# Nanobody vs. an STAS domain-containing protein: working through the interface

The target is an STAS domain-containing protein from an unclassified Neptuniibacter.

Target sequence: MIQTHLNQDNQELTISIGERFDYSIHKAFRDAYRDIKTPRTNIAINLSSTKFIDSSALGMLLIAKEHVENINGKVTLVRPSETALRILKLANFDQLFKVV

Starting nanobody, numbered straight along the chain like the target: EVQLVESGGGLVQPGGSLRLSCAASGFTFSNYYTAWFRQAPGKEREGVSGIFSRNGRTYYADSVKGRFTISSDNAKNTVYLQMNSLRPEDTAVYYCARFNLDGDDDDPEFGKMYWGKGTLVTVSS

The predicted pose of the binder on its target:
């Protein structure tokens, strides 16, 4: 399941991912950000509850990065688990995204 | 049907240069991310560099920034990795991989990752 929160004080949209980050949430994930066009809007993807992530999720992250960079924002991956971080490092995503 | 074929590996002295090629064939997708990975003996595979097909934006691991350059030639369907100032710790099998980013939200091929068989780079002191 996905939850969103827009903080207008710092122009940051937080997208909180549930236990599974895979193709099953593809539409919901894209819908969370696709209408954000305000320049310099940043997106934080909160992975603190995520236990499973696969290659389709990595593709979803890449598309989100392309969208946000087109509006001069940045994508941050927040609090990935040890397992999720290992998968992110496989694809060099810890160098593509800010990870906190 | 779908193939990624790496070439250009070999033996080179420290400080030398090599240019790796990743030739793609059989792909029908126009939006993708192509990345180079490497795996040294006894180590985990690690990402090196990547390039988006749509906008040409590039990314590099900290360990190779300033020394390696990724580029693409879309007419030849080939991605290159120019490796300069090579060091012994760059010795590894280098793989190219491609993430399919093309298709609509319901396309089960979205996000699939394809791998080449690798090309060996040896930097001997």

Every structure here is a computed model, and every change in binding is a prediction, not a lab measurement.

## The Leu62 patch

Phe52Ile on the binder: predicted binding goes down vs. the working design, which for now is the starting nanobody. Phe52 sits in CDR2 and lays its ring against target Leu62. With Ile52 the model doesn't settle on a pose worth trusting, so there are no new contacts to read. Ile is just as greasy but has no ring, so the likely loss is aromatic surface against Leu62. Phe52 stays.

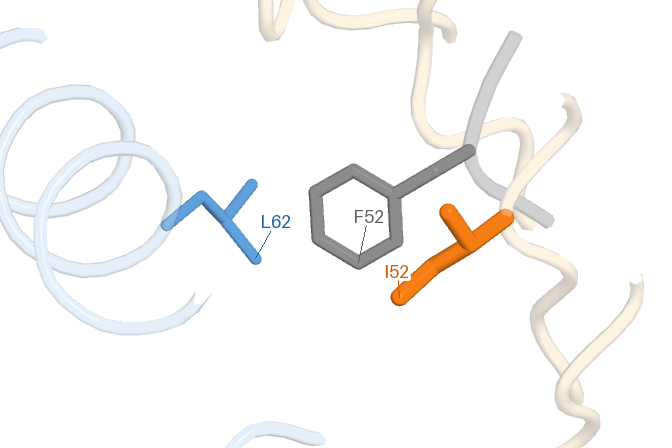
Close-up of Phe52Ile on the binder, with the old side chain in gray, the new one in orange and target Leu62 in blue. Only one of the repeated predictions is pictured each time, with dashes for its possible hydrogen bonds; only those that persist from model to model count as bonds in the text.

The Phe99Tyr variant, modelled in complex with the target, is seemingly no different as a binder. Phe99 is in CDR3 and touches target Leu58 and Leu62. Tyr99 keeps Leu62 but swaps Leu58 for Phe93. One greasy neighbour replaces another and the ring is still there, which probably explains the tie. The change isn't carried forward.

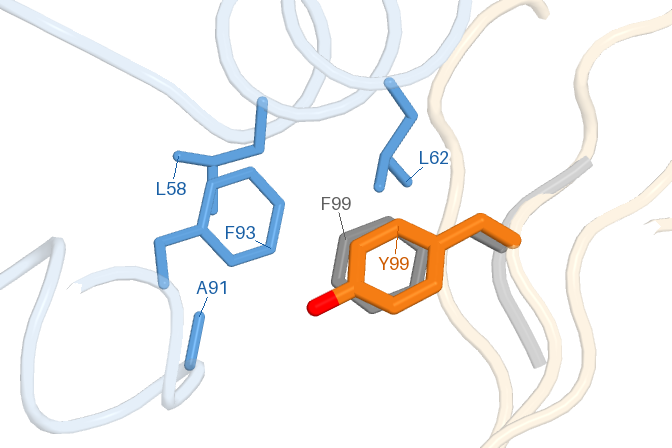
Close-up of Phe99Tyr on the binder, with target Leu58, Leu62 and Phe93 among the residues drawn.

The binder bearing Tyr33Leu falls far short of the working design in the predictions. Tyr33, in CDR1, packs its ring against target Leu62 and Leu96. Leu33 leaves the model without a dependable pose. Since Leu is greasy too, hydrophobic character alone doesn't seem to be enough here; the aromatic ring appears to matter. Tyr33 stays.

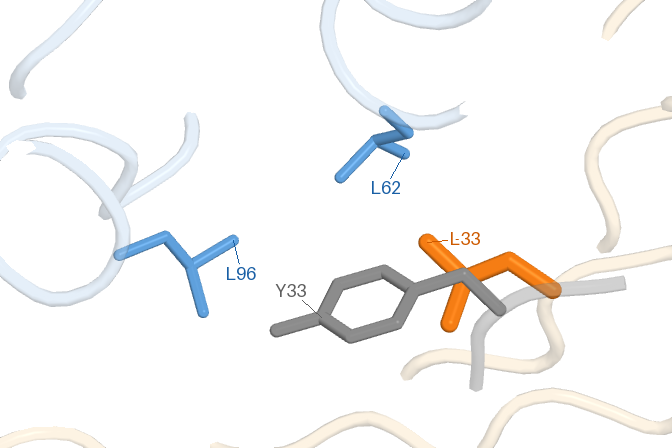
Close-up of Tyr33Leu on the binder, beside target Leu62 and Leu96.

## The tail of CDR3, and CDR1

Quick pass on Met113Ile: it seems to help binding, as far as the model can tell. Met113 is near the end of CDR3 and has no steady contact with the target. Ile113 rests against target Ser55, and binder Phe99 also picks up target Ala91. The plausible reading is that an idle side chain now adds some nonpolar contact. Met113Ile is carried forward, so the working design now has Ile113.

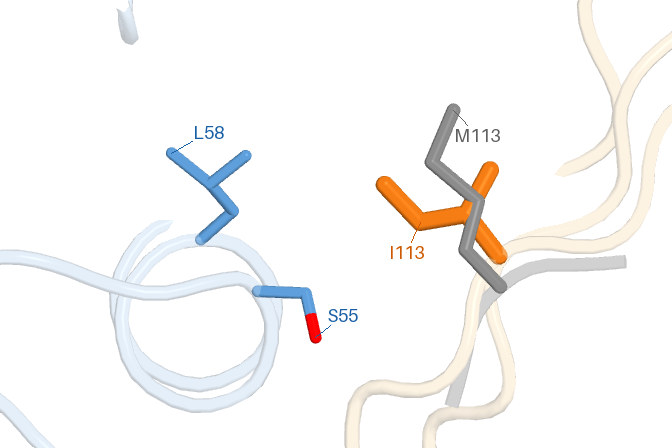
Close-up of Met113Ile on the binder, near target Ser55 and Leu58.

Swap in Tyr33Arg and the binder ends up much weaker by prediction. In the working design Tyr33 still covers target Leu62 and Leu96. No reliable pose comes out for Arg33, so its contacts can't be described. A charged side chain is a poor match for two leucines, which is the simplest explanation. Tyr33 stays.

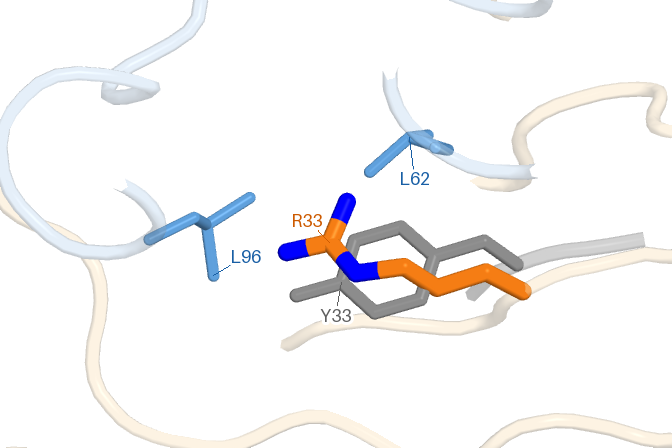
Close-up of Tyr33Arg on the binder, beside target Leu62 and Leu96.

Put simply, Tyr33Leu is expected to make this binder stick to the target far less tightly. This is the same change as before, now tested with Ile113 in place. Tyr33 again starts out on target Leu62 and Leu96, and Leu33 again gives no pose to rely on. Ile113 doesn't seem to make up for the missing ring. The working design is unchanged.

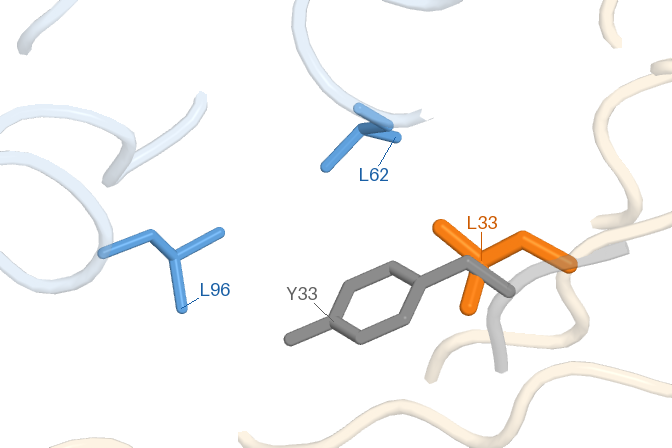
Close-up of Tyr33Leu on the binder carrying Ile113, beside target Leu62 and Leu96.

## The CDR2 side

Phe52Leu on the binder: predicted binding drops sharply vs. the working design. Phe52 is the CDR2 ring on target Leu62, and Leu52 leaves its placement unresolved in the model. Like Ile at this position, Leu is greasy but not aromatic, so both results fit a need for the flat ring. Phe52 stays.

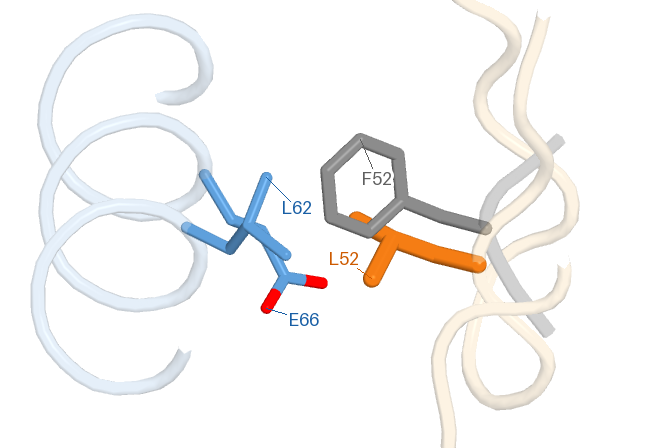
Close-up of Phe52Leu on the binder, near target Leu62 and Glu66.

The Tyr59Glu variant, modelled in complex with the target, is seemingly a weaker binder. Tyr59, also in CDR2, packs against target Lys65, Glu69 and Leu96 and hydrogen-bonds to Glu69. Glu59 does form a salt bridge with Lys65, but it loses Leu96 and puts a negative charge close to Glu69. Phe99 also lets go of target Ala91. The new salt bridge probably doesn't pay for the lost ring contacts and the like charge nearby. Tyr59 stays.

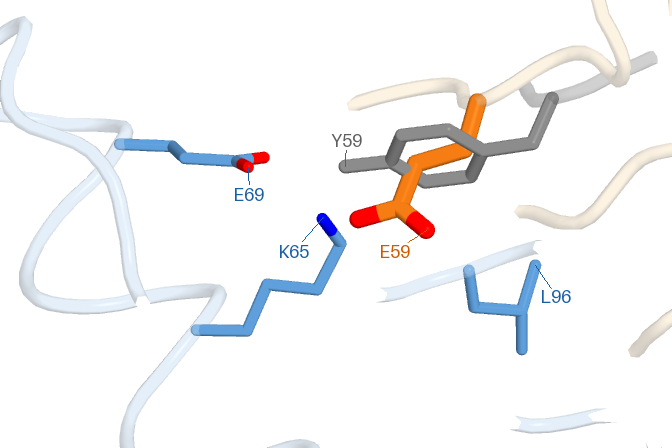
Close-up of Tyr59Glu on the binder, with target Lys65, Glu69 and Leu96.

The binder bearing Asn55Ile performs about like the working design in the predictions. Asn55 is a CDR2 residue at the margin, with only slight contact with target Glu66 and Asn70. Ile55 settles more firmly against Glu66. A greasy side chain has little to gain from a charged partner, which may be why the extra contact doesn't show up in the ranking. The change isn't carried forward.

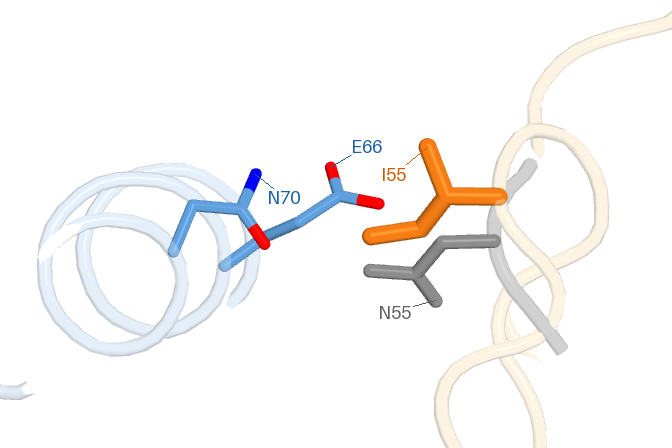
Close-up of Asn55Ile on the binder, near target Glu66 and Asn70.

## Between the greasy patch, Glu69 and Tyr23

Quick pass on Leu101Gly: it seems to hurt binding badly, going by the model. Leu101 is in CDR3 and packs against target Gly59, Leu62 and Ile63. Gly101 has no side chain to put there, and the model finds no convincing pose for the variant. Losing that hydrophobic contact is the likely cost. Leu101 stays.

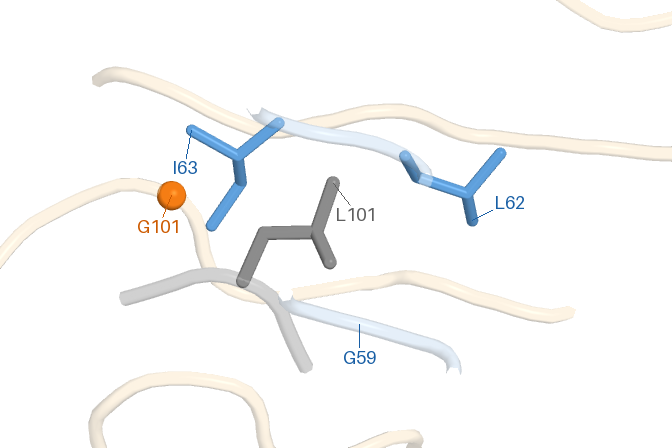
Close-up of Leu101Gly on the binder, beside target Gly59, Leu62 and Ile63.

Swap in Arg57Gly and the binder ends up far weaker, at least as predicted. Arg57, in CDR2, packs on target Glu69, forms a salt bridge with it and hydrogen-bonds to Asn70. Gly57 can't supply a positive charge, and its pose is too uncertain to read. The result fits Glu69 needing an oppositely charged partner. Arg57 stays.

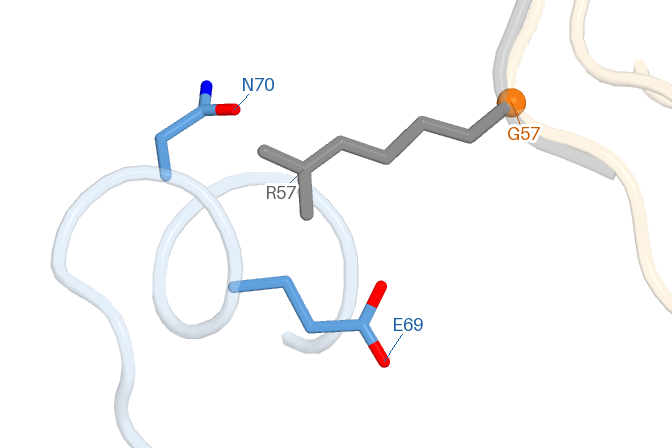
Close-up of Arg57Gly on the binder, laid onto the earlier design's pose, with target Glu69 and Asn70.

Put simply, Asp104Asn is expected to make this binder stick to the target about as before. Asp104 is in CDR3, and its backbone, not its side chain, hydrogen-bonds to target Tyr23. Asn104 keeps that bond. Changing a side chain that isn't making the contact should cost little. Phe99 does lose target Ala91 in this model, with no clear penalty. The change isn't carried forward.

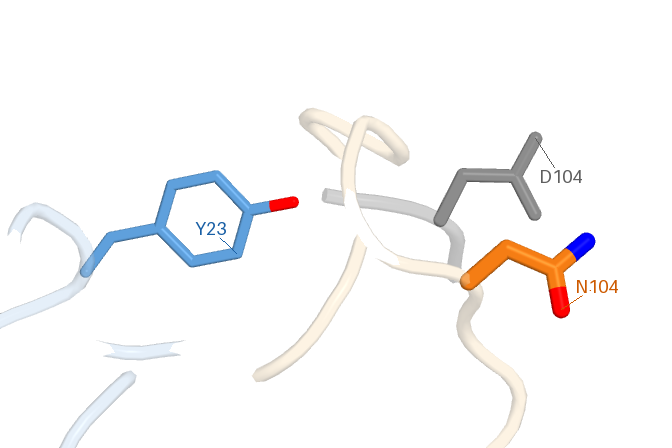
Close-up of Asp104Asn on the binder, near target Tyr23.

Tyr33Asn on the binder: predicted binding falls a long way vs. the working design. Tyr33 is on target Leu62 and Leu96 as before, and Asn33 gives no trustworthy pose. Asn is small and polar, so it offers neither a ring nor a greasy surface to those leucines. That makes Leu, Arg and Asn all large predicted losses here. Tyr33 stays.

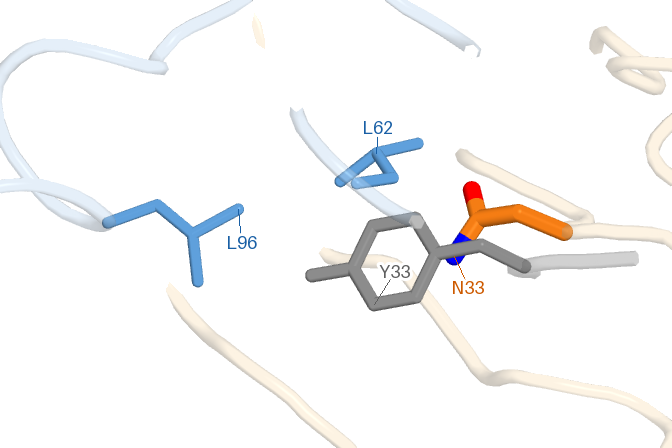
Close-up of Tyr33Asn on the binder, beside target Leu62 and Leu96.

## CDR3 and CDR2 over the helices

The Gly111Leu variant, modelled in complex with the target, is seemingly a much stronger binder. Gly111 is in CDR3, and its backbone hydrogen-bonds to target Ser55. That bond is absent with Leu111, whose side chain instead packs against target Tyr23, Ser56, Gly59 and Met60.

Contacts shift elsewhere too. Binder Asn31 hydrogen-bonds to target Glu66, while Glu44 and Gly47 both reach target Leu90. On the other side of the ledger, Tyr59 loses its hydrogen bond to Glu69, Phe99 loses Ala91 and the Asp104 backbone loses Tyr23. The likeliest driver is the new hydrophobic side chain where there was none, though the contacts can't say how much the wider shifts add. Gly111Leu is carried forward, and the working design now has Leu111 and Ile113.

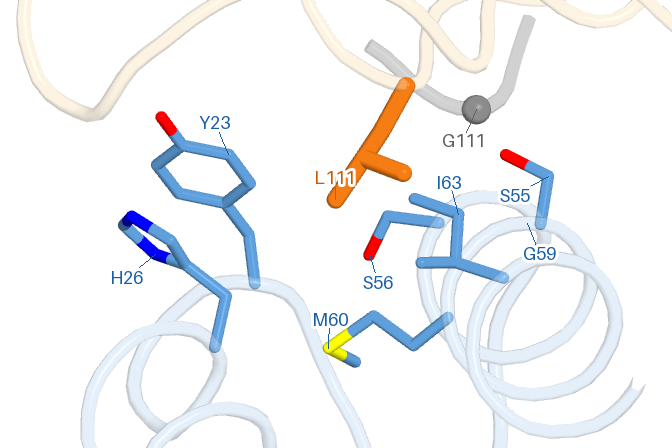
Close-up of Gly111Leu on the binder, with target Tyr23, Ser55, Ser56, Gly59 and Met60 among the residues drawn.

The binder bearing Phe110Tyr performs much like the working design, according to the model. Phe110, in CDR3, packs on target Ile63. Tyr110 keeps that contact, adds His26 and Arg30, and hydrogen-bonds to Arg30. Meanwhile binder Leu101 loses target Gly59. The retained ring may explain why nothing is lost, but the contacts don't show why the additions bring no gain. The change isn't carried forward.

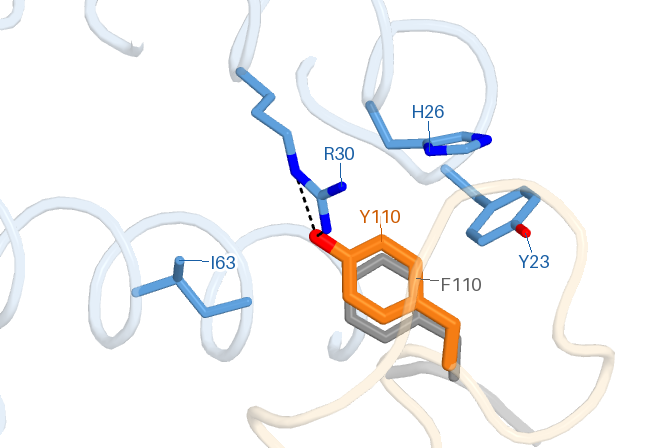
Close-up of Phe110Tyr on the binder, with target His26, Arg30 and Ile63 among the residues drawn.

Quick pass on Tyr59Ala: it seems to hurt binding severely, by prediction. Tyr59 now packs on target Lys65 and Leu96. Ala59 still reaches Leu96 but not Lys65, and neighbouring Phe52 loses its own contact with Leu96. Ala is simply too small to replace the ring's surface, which is the probable reason. Tyr59 stays.

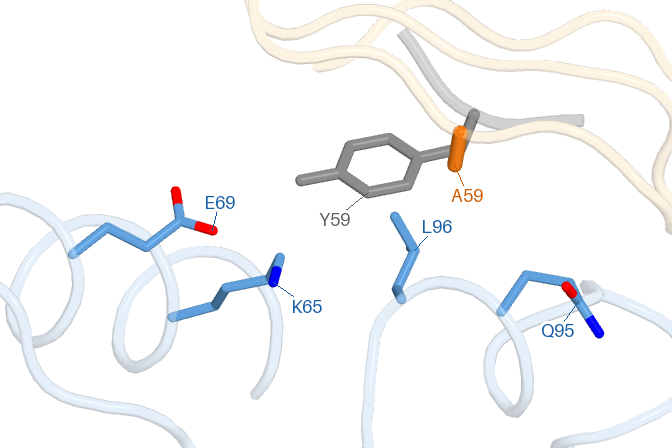
Close-up of Tyr59Ala on the binder, with target Lys65 and Leu96 among the residues drawn.

Swap in Phe99Trp and the binder ends up stronger, on the model's reckoning. Phe99 in CDR3 currently touches only target Leu62. Trp99 covers Leu58, Gly59 and Leu62, and its side chain hydrogen-bonds to the backbone of Ser55. Leu111 also gains target His26, while Asp105 loses a hydrogen bond to the same residue. A larger aromatic side chain with more contact is the likely benefit. Tyr at this position only traded one neighbour for another, though it was tried on the starting nanobody. Phe99Trp is carried forward alongside Leu111 and Ile113.

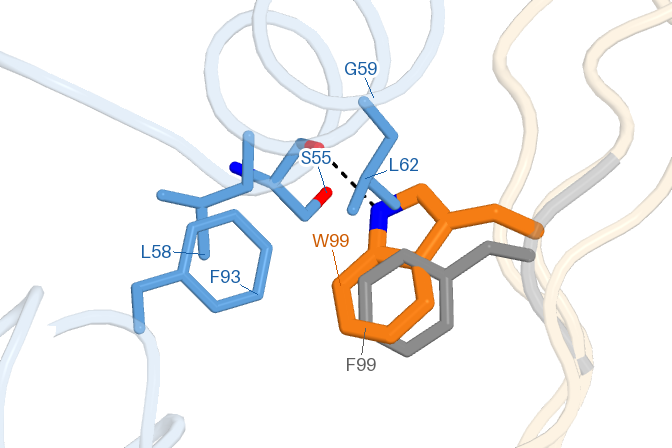
Close-up of Phe99Trp on the binder, with target Ser55, Leu58, Gly59 and Leu62 among the residues drawn.

Put simply, Phe110Tyr is expected to make this binder stick to the target just as before. It's the earlier change again, now with Trp99 present. Phe110 packs on target His26 and Ile63, and Tyr110 keeps only Ile63. The hydrogen bond to Arg30 seen last time doesn't appear. Contact with Ile63 survives in both tests, which may be what matters most here. Phe110 stays.

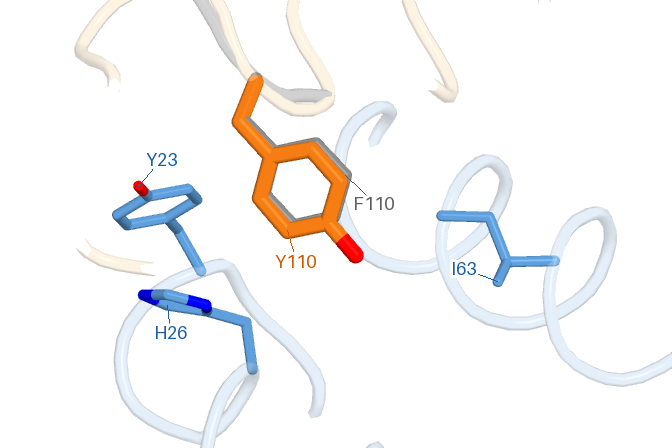
Close-up of Phe110Tyr on the binder carrying Trp99, with target His26 and Ile63 among the residues drawn.

## The design that comes out on top

The best design overall is the starting nanobody plus Phe99Trp/Gly111Leu/Met113Ile, and it's predicted to bind far better than the start.

Final sequence: EVQLVESGGGLVQPGGSLRLSCAASGFTFSNYYTAWFRQAPGKEREGVSGIFSRNGRTYYADSVKGRFTISSDNAKNTVYLQMNSLRPEDTAVYYCARWNLDGDDDDPEFLKIYWGKGTLVTVSS

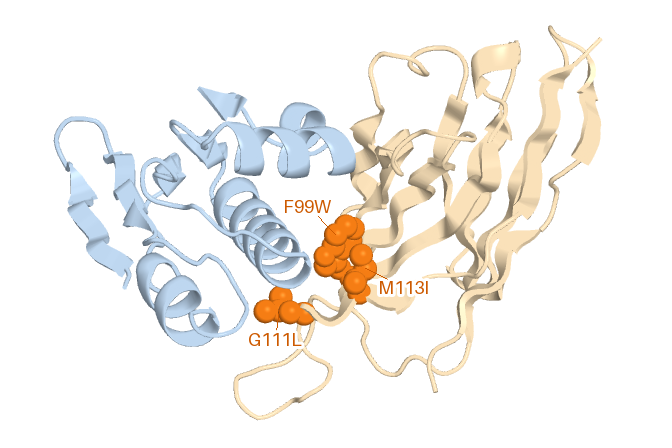
The whole final complex, with the target in pale blue, the binder in pale orange and the side chains that differ from the start shown as orange spheres.

## What this target wants from a binder

The predictions favor a binder that covers the greasy helix surface around target Leu58, Gly59, Leu62, Ile63 and Leu96. From CDR1 and CDR2, that means aromatic rings at positions 33, 52 and 59. Leu, Arg and Asn all fare far worse at 33; Ile and Leu both lose ground at 52; Glu and Ala both lose ground at 59.

In CDR3, keep a greasy side chain at 101, where Gly is heavily penalized. Position 99 suits an aromatic: Phe and Tyr look equivalent, and Trp looks better in the one background where it was tried. Position 110 takes Phe or Tyr equally well. Leu at 111 brings the largest predicted gain, and Ile at 113 a more modest one. Each was judged on its own against the design before it, so how far either depends on its surroundings is still open.

Charge matters at the edge. Keep Arg57 opposite target Glu69, and avoid placing a negative charge near that residue. Asp105 forms a salt bridge with target Arg30 in the final model, which looks sensible but was never tested by a change. Positions 55 and 104 seem tolerant, at least of the single replacement tried at each.

The main things to avoid are stripping side chains from the central contacts and assuming that any greasy residue can stand in for an aromatic one.